The starting design is a 69-residue minibinder that lays two helices against the outer membrane lipoprotein Blc, covering several loops and the strand residues beside them.

Target sequence: MTDHPPLKTVADLKLPRYLGTWYEIARLPMRHEPEGCTDVSAHYTLLDNGNVGVTNRCRMDGEIEEASGEACAVDNDSARLEVSFLPKGLRWLPFAKGDYWVIQIAPDYSVSLVGSPDRKYLWLLAREPRLDATVQDHYLAAARLQGFDLSELIQTPHTGHLTA

Starting binder sequence: SKLLRLITLYFEIRYLLMIYSYKMDVAEEAGDKVAVARNKEMFRQLWKAKNKVSKMLVEQYDRDKAAAQ

Co-folded model of the target and the binder:
């Protein structure tokens, strides 16, 4: 028996509405997004194989860093994705994959709360690089209700100097 | 092959990222601020190098795939 009840995700997520650009508003710490990353965004597209193409970008040390990945739905559930950032051609390997579970989504698809089922990782995403504090508090409360510890939550800086 | 060499380099960098992540954990546990800063900077440089090699690898993969059509 696990230490957490199963992480609840959005029912009936509309993947076509989820595509496009998301800006990271806040996150829990992770090694693959090192300290010093600002202006963090992700761009999602639909691939020919039905999977989601992922392009993550950030600014670090005055330069744009970019990583490409691919996400596949688990059990045909668009709210539970498994993401690989291994280079194309290596994504079949069974390691270095991350869980991307959409926990809550705004009715207009303007805000997304994403986490891992082990509650180790969390992202608050928005269609704009800013999010009203009251709205942010609402989504963070939903994360706490599902067992996430937000004591180390990082507020992601957005300087507005993305070169794309 | 060039693709194989890029794959090898990519995983060498990932191995080093794992090593420096561990070194950061150890330095943080010991309260050694100088070692934390040193290992963090090395991790950041390797992370940037990984991104560059990953891009080169994808581009080479696509070139090899197109040539096989």
């Amino acid at each position: 028996m696990t230490d957490h009840p199963p992480l609840k995700t959005v029912a009936d997520l509309k993947l076509p509405r989820y595509l496009g650009t998301w800006y990271e508003i806040a996150r829990l710490p992770m090694r693959h997004e090192p300290e010093g990353c600002t202006d963090v965004s992700a761009h999602y597209t639909l691939l020919d194989n039905g999977n989601v193409g992922v392009t993550n970008r950030c600014r670090m040390d005055g330069e744009i860093e970019e990583a490409s990945g691919e996400a596949c739905a688990v059990d045909n559930d668009s709210a539970r994705l498994e993401v690989s950032f291994l280079p194309k051609g290596l994504r079949w390997l069974p390691f270095a994959k991350g869980d991307y579970w959409v926990i809550q989504i705004a009715p207009d698809y303007s805000v997304s709360l994403v986490g891992s089922p082990d509650r180790k990782y969390l992202w608050l995403l928005a269609r704009e690089p800013r999010l009203d504090a009251t709205v942010q508090d609402h989504y963070l409360a939903a994360a706490r209700l599902q067992g996430f510890d937000l004591s180390e939550l990082i507020q992601t800086p957005h300087t507005g100097h993305l070169t794309a | 092959s060039k693709l194989l060499r890029l794959i090898t380099l990519y995983f060498e960098i990932r191995y080093l990222l794992m090593i420096y992540s561990y070194k950061m954990d150890v330095a943080e546990e010991a309260g050694d601020k100088v070692a934390v800063a040193r290992n963090k900077e090395m991790f950041r440089q390797l992370w940037k190098a990984k991104n560059k090699v990953s891009k080169m690898l994808v581009e080479q993969y696509d070139r090899d795939k197109a040539a096989a059509q």

All structures and binding effects described here are computed, not measured.

On the binder's first helix, I7, Y10 and F11 meet the target's nonpolar L86, P87, L90 and F95, while S21, M24 and D25 surround target R31. On the second helix, K40, R44 and K48 pair with the target's acidic E35 and D61, and F43 and W47 lie against target P34. Farther along, binder L57, V58, Y61 and D62 run beside the target loop from P87 to G89. Each variant makes one replacement in the binder and is compared with the best design so far.

Should R44→Q, in the second helix, be a priority when choosing binders to make? No, predicted binding falls. The arginine forms a salt bridge with target D61, hydrogen-bonds to the backbone of E35 and rests on M60. The glutamine variant cannot be placed on the target with confidence, plausibly because a shorter, neutral side chain gives up the charge pairing.

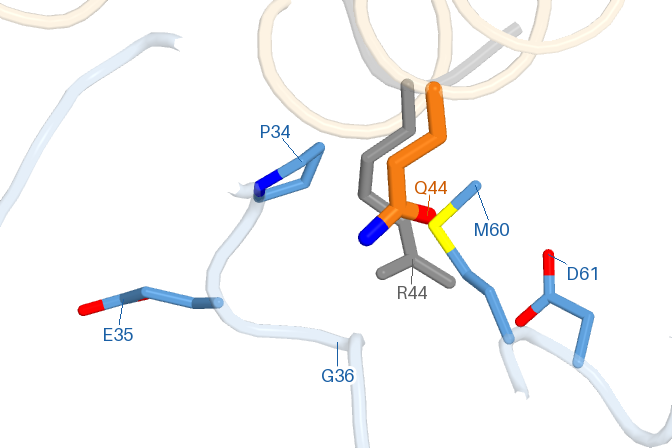
R44→Q, with the old side chain in gray, the new one in orange, and target P34, E35, G36, M60 and D61 in blue. Each close-up shows one of several predicted models, with close polar atoms joined by dashes; the text counts only contacts that most of the models share.

After Y10→V, in the first helix, does the binder hold the target more or less avidly? Less avidly, the prediction suggests. The tyrosine ring lies across target L86 and P87, and with valine no reliable binding arrangement emerges. Valine probably covers too little of that loop.

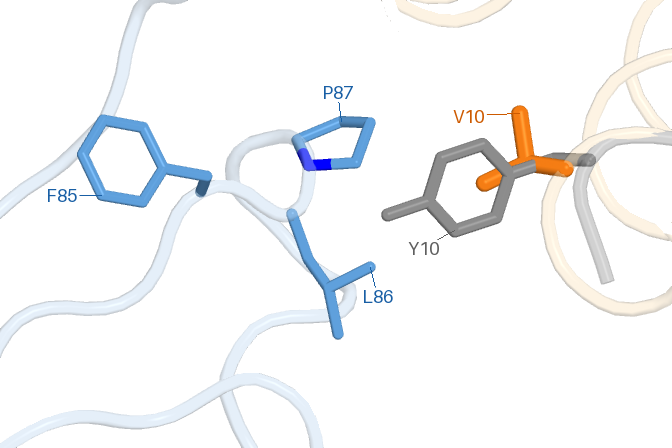
Y10→V beside target F85, L86 and P87.

In what direction, if any, would R14→K in the first helix move binding? It is predicted to stay about where it is. The arginine only grazes target L86 and A96, and lysine makes no lasting contact. Elsewhere, binder F11 gains target L93 while binder W47 loses target C58. Little seems to depend on this exchange of positive side chains, and R14 stays.

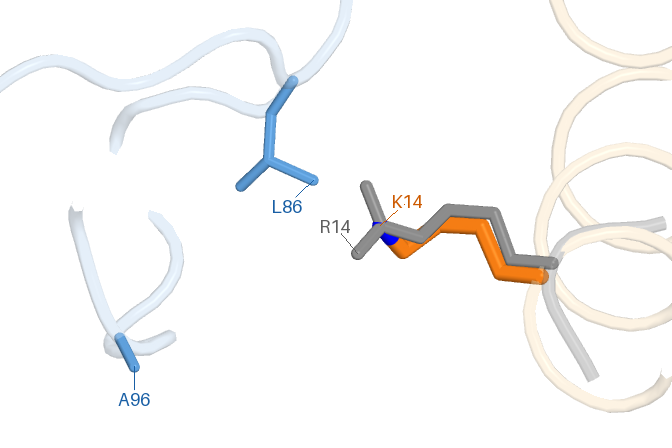
R14→K beside target L86 and A96.

Can you tell whether F43→D, in the second helix, compromises binding? Yes, modelled binding is compromised. Phenylalanine sits against target R31 and P34, whereas the aspartate variant has no dependable placement. Although aspartate could in principle pair with arginine, this spot appears to prefer a broad nonpolar face.

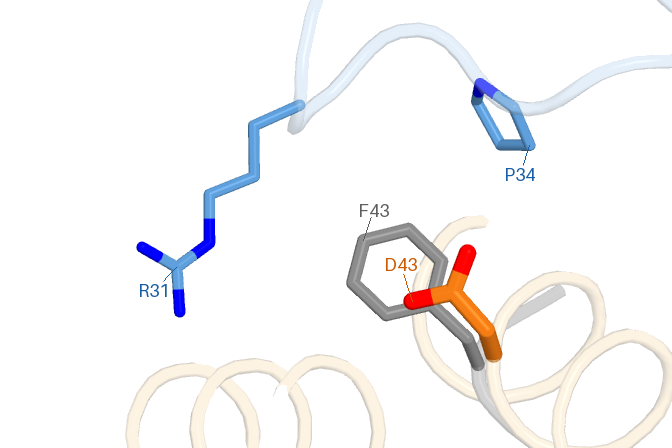
F43→D beside target R31 and P34.

Does D25→A, in the first helix, compromise binding relative to the best design so far? No, the two are predicted to be about level. Alanine gives up the salt bridge to target R31, and binder S21, M24 and F43 lose their contacts with that arginine too, while F43 picks up target H32. The bridge therefore looks dispensable, but removing it brings no advantage and D25 is kept.

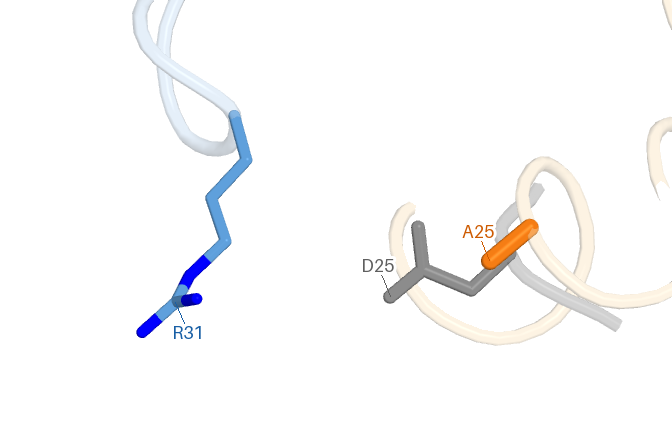
D25→A beside target R31.

True or false: K40→M, in the second helix, would cost the binder some binding? True, as computed. Lysine forms a salt bridge with target E35, and with methionine the binder's position becomes uncertain. Since the two side chains are similar in length, the missing positive charge is the likely cause.

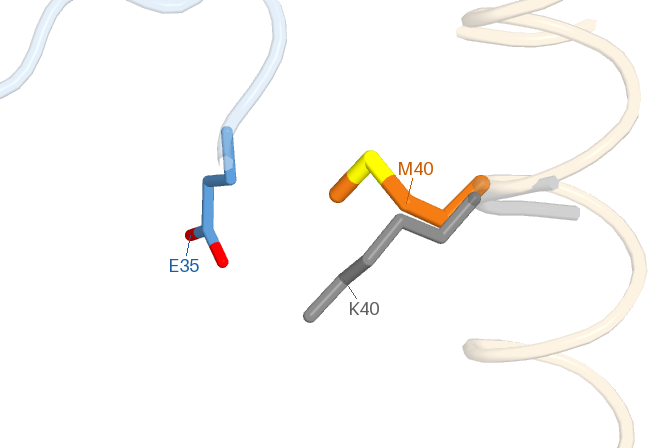
K40→M beside target E35.

Does D25→P, in the first helix, deserve priority among binders to make? No, binding is expected to drop. No convincing complex emerges, yet loss of the bridge to target R31 can hardly be the whole reason, because alanine is tolerated here. Proline lacks the backbone NH that a helix uses for hydrogen bonding, so it probably distorts the helix.

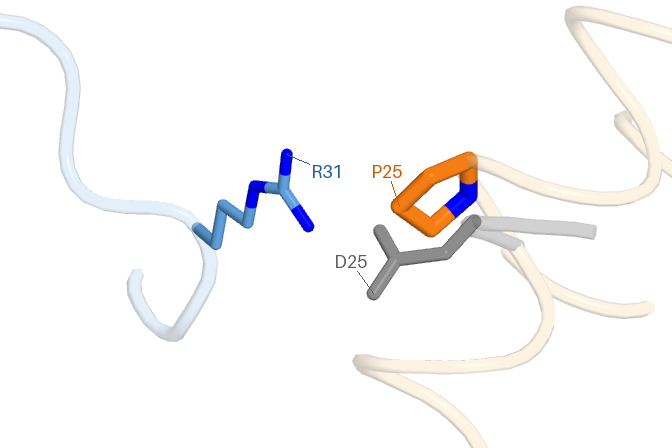
D25→P beside target R31.

With Q45→E in the second helix, is the target bound more or less avidly? Apparently neither, as predicted binding is about the same. Glutamine just brushes target D61, and glutamate puts a like charge close to it. Binder R14 also settles against target L86, and binder W47 loses target C58. Any repulsion seems to matter little at this peripheral position, and the replacement is not carried forward.

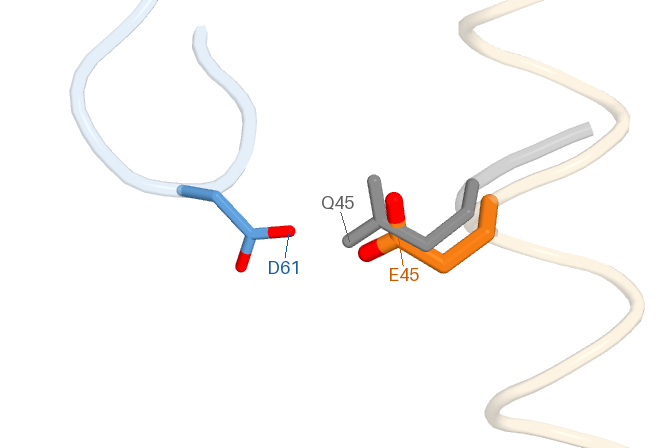
Q45→E beside target D61.

Which way, if at all, would V58→L in the second helix shift binding? Downward, by prediction. Valine fits against target P87 and K88, while the leucine variant finds no well-defined fit. Leucine's bulkier nonpolar end may be hard to accommodate beside this loop.

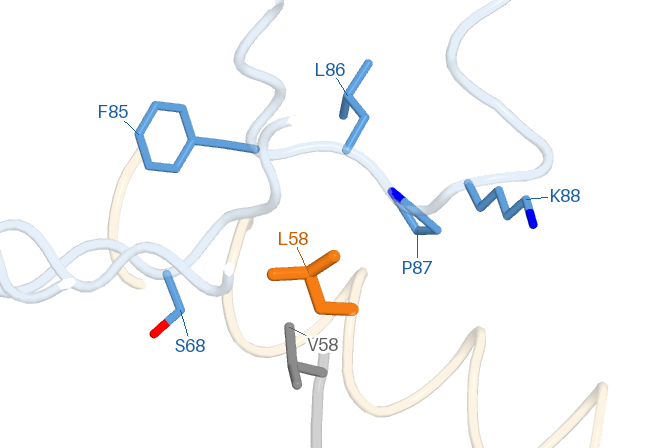
V58→L beside target S68, F85, L86, P87 and K88.

Would you say that Y10→I, in the first helix, compromises binding? Yes, computed binding weakens, and the complex is again uncertain. Isoleucine is larger than valine but also fails to stand in for the ring on target L86 and P87. Together the two variants suggest that nonpolar character is not enough, and that tyrosine's reach or flat shape matters.

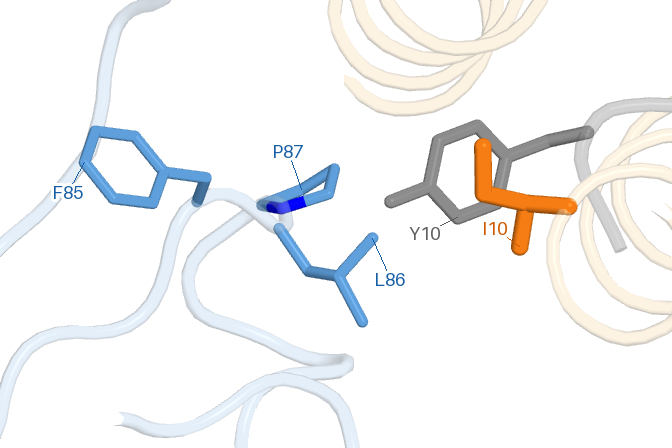
Y10→I beside target F85, L86 and P87.

Relative to the best design so far, does K48→E in the second helix compromise binding? Yes, and the predicted loss is large. Lysine forms a salt bridge with target D61 and lies along M60 and E65. The glutamate variant cannot be reliably positioned, most likely because attraction turns to repulsion among these acidic residues. Compare binder position 45, which is only marginally in contact and tolerates glutamate.

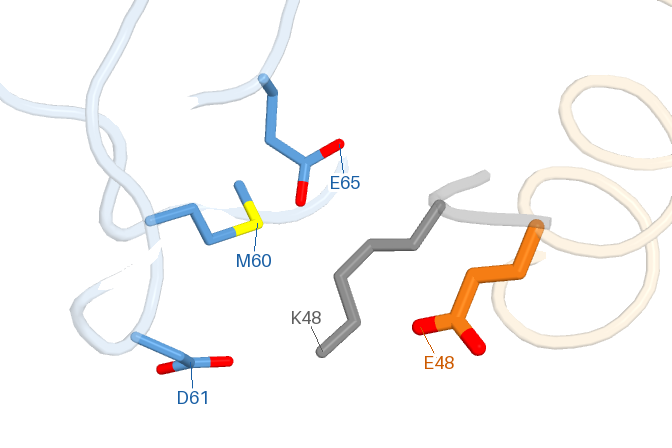
K48→E beside target M60, D61 and E65.

True or false: S54→M, in the second helix, would sacrifice some binding? True, binding is predicted to suffer. Serine only skims target P87, and methionine leaves the binding arrangement unresolved. A light contact need not mean spare room, and the longer side chain may crowd the loop.

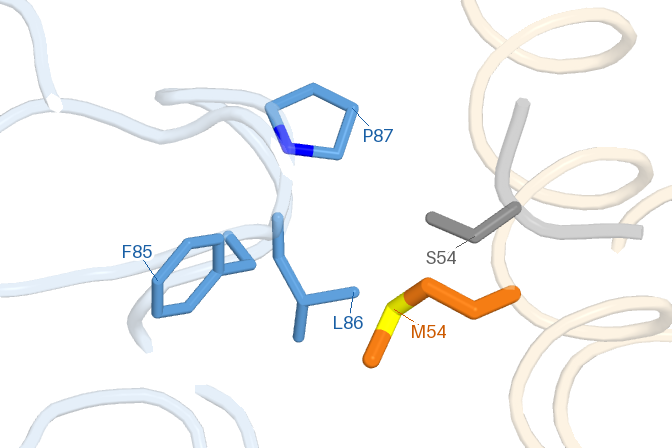
S54→M beside target F85, L86 and P87.

Should R44→K, in the second helix, move up the list of binders to make? There is no particular reason, since expected binding is about unchanged. Lysine keeps the salt bridge to target D61 and the contact with M60, though the hydrogen bond to the E35 backbone goes and binder K48 loses target E65. Set beside the glutamine variant, this points to positive charge as the important feature. The starting design remains the best so far.

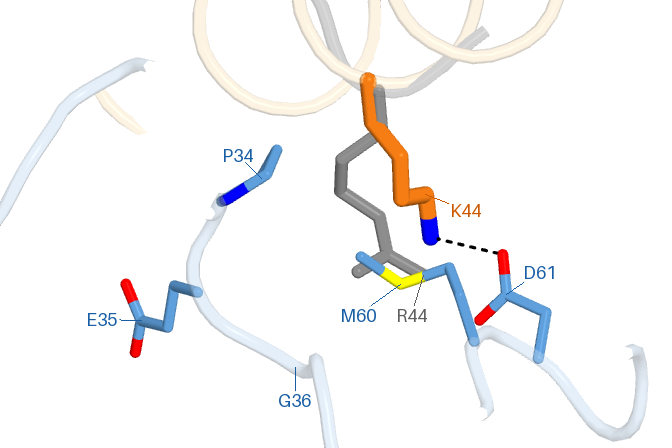
R44→K beside target P34, E35, G36, M60 and D61.

After L57→A, in the second helix, does the binder bind more or less avidly? More avidly, according to the prediction. Leucine touches target P87, whereas alanine has no steady contact, so the contacts do not explain the gain. A smaller side chain may let the helix sit more comfortably by the loop. This variant becomes the best design so far.

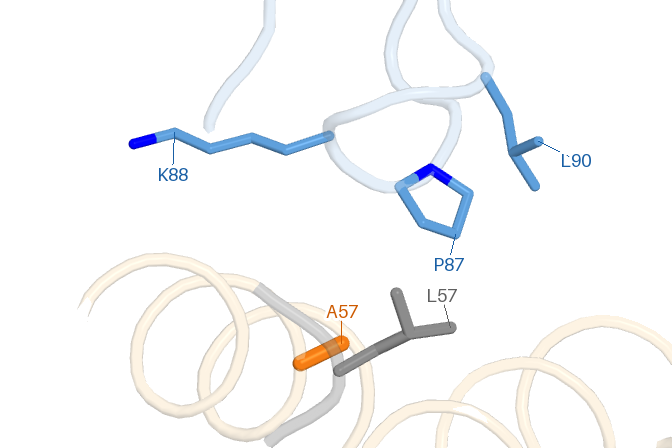
L57→A beside target P87, K88 and L90.

In what direction, if any, would adding M24→I in the first helix move binding? Upward, as modelled. Both side chains rest on target R31, but with isoleucine binder S21 also lies against R31 and binder F43 reaches target H32, while binder K48 loses target M60. The stiffer, branched side chain may encourage a snugger fit around R31. I24 is carried forward with A57.

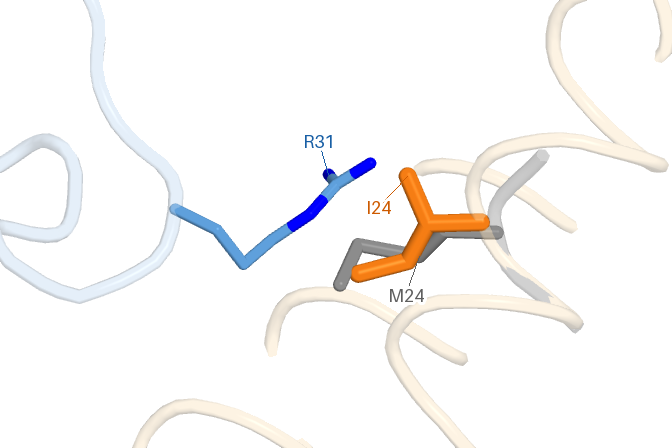
M24→I beside target R31.

Can you tell if S21→Y, in the first helix, compromises binding? Yes, it is predicted to. Serine both hydrogen-bonds to target R31 and nestles against it, and tyrosine keeps the contact without the bond. Binder I24 and F43 lose R31, and binder W47 loses its hydrogen bond to the backbone of target H32, although binder K48 regains target M60. The large ring seems to disturb its neighbors, so S21 stays.

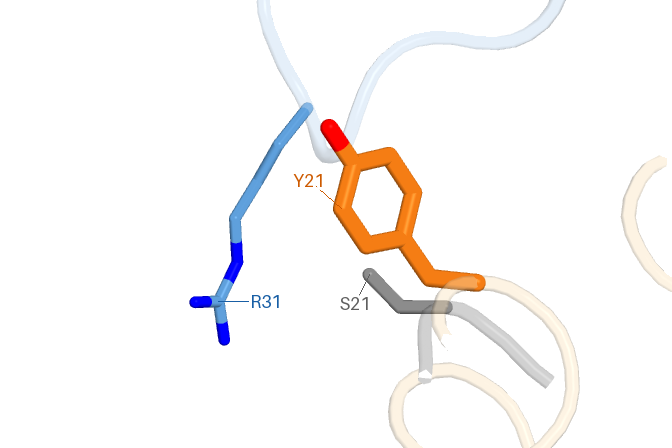
S21→Y beside target R31.

Does V58→N, in the second helix, compromise binding relative to the best design so far? No, it is a predicted improvement and is kept. In this background valine touches only target K88, and asparagine preserves that contact while adding a hydrogen bond to the K88 backbone. Binder K55 gains a salt bridge with target E66, and binder D62 now also lies against K88. In exchange, binder I7 and F11 lose target P87, and binder Y10 loses a hydrogen bond to the backbone of target F85. Given leucine's result, the benefit probably comes from an amide that can engage the loop's backbone.

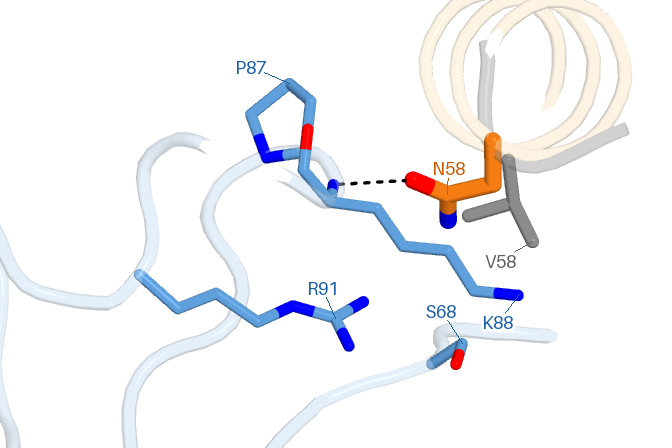
V58→N beside target S68, P87, K88 and R91.

The best design overall combines M24→I, L57→A and V58→N. It is predicted to bind far better than the start, with a confidently modelled interface.

Final binder sequence: SKLLRLITLYFEIRYLLMIYSYKIDVAEEAGDKVAVARNKEMFRQLWKAKNKVSKMANEQYDRDKAAAQ

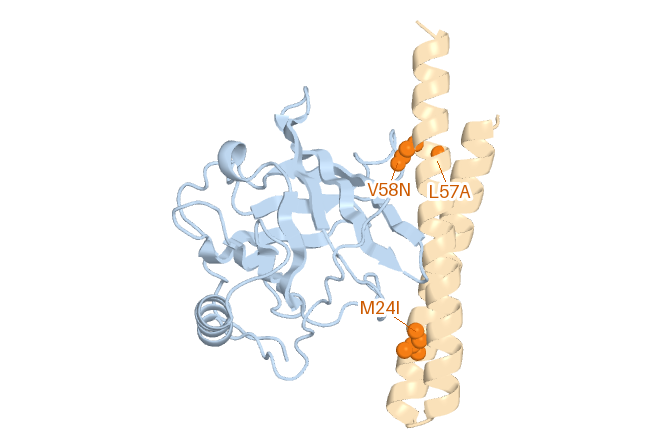
The final complex, with the target in pale blue, the binder in pale orange and the side chains that differ from the start as orange spheres.

Against Blc, the predictions favor positive side chains at binder positions 40, 44 and 48, facing target E35 and D61, with arginine or lysine serving at 44. They favor aromatic rings at 10 and 43, over target P87 and P34 respectively. Binder W47 spans the middle of the site and binder N51 hydrogen-bonds to target E65, though no variant tests either. Around target R31, the preference is for a small hydrogen-bonding residue at 21 and isoleucine at 24, while the salt bridge from 25 appears optional. Beside target P87 and K88, it is for small residues at 54 and 57 and asparagine at 58.

The predictions argue against neutralizing 40 or 44, trading the rings for smaller aliphatic or acidic side chains, putting proline at 25, and adding bulk at 21 or 54 or leucine at 58. Above all, they disfavor a negative charge at 48.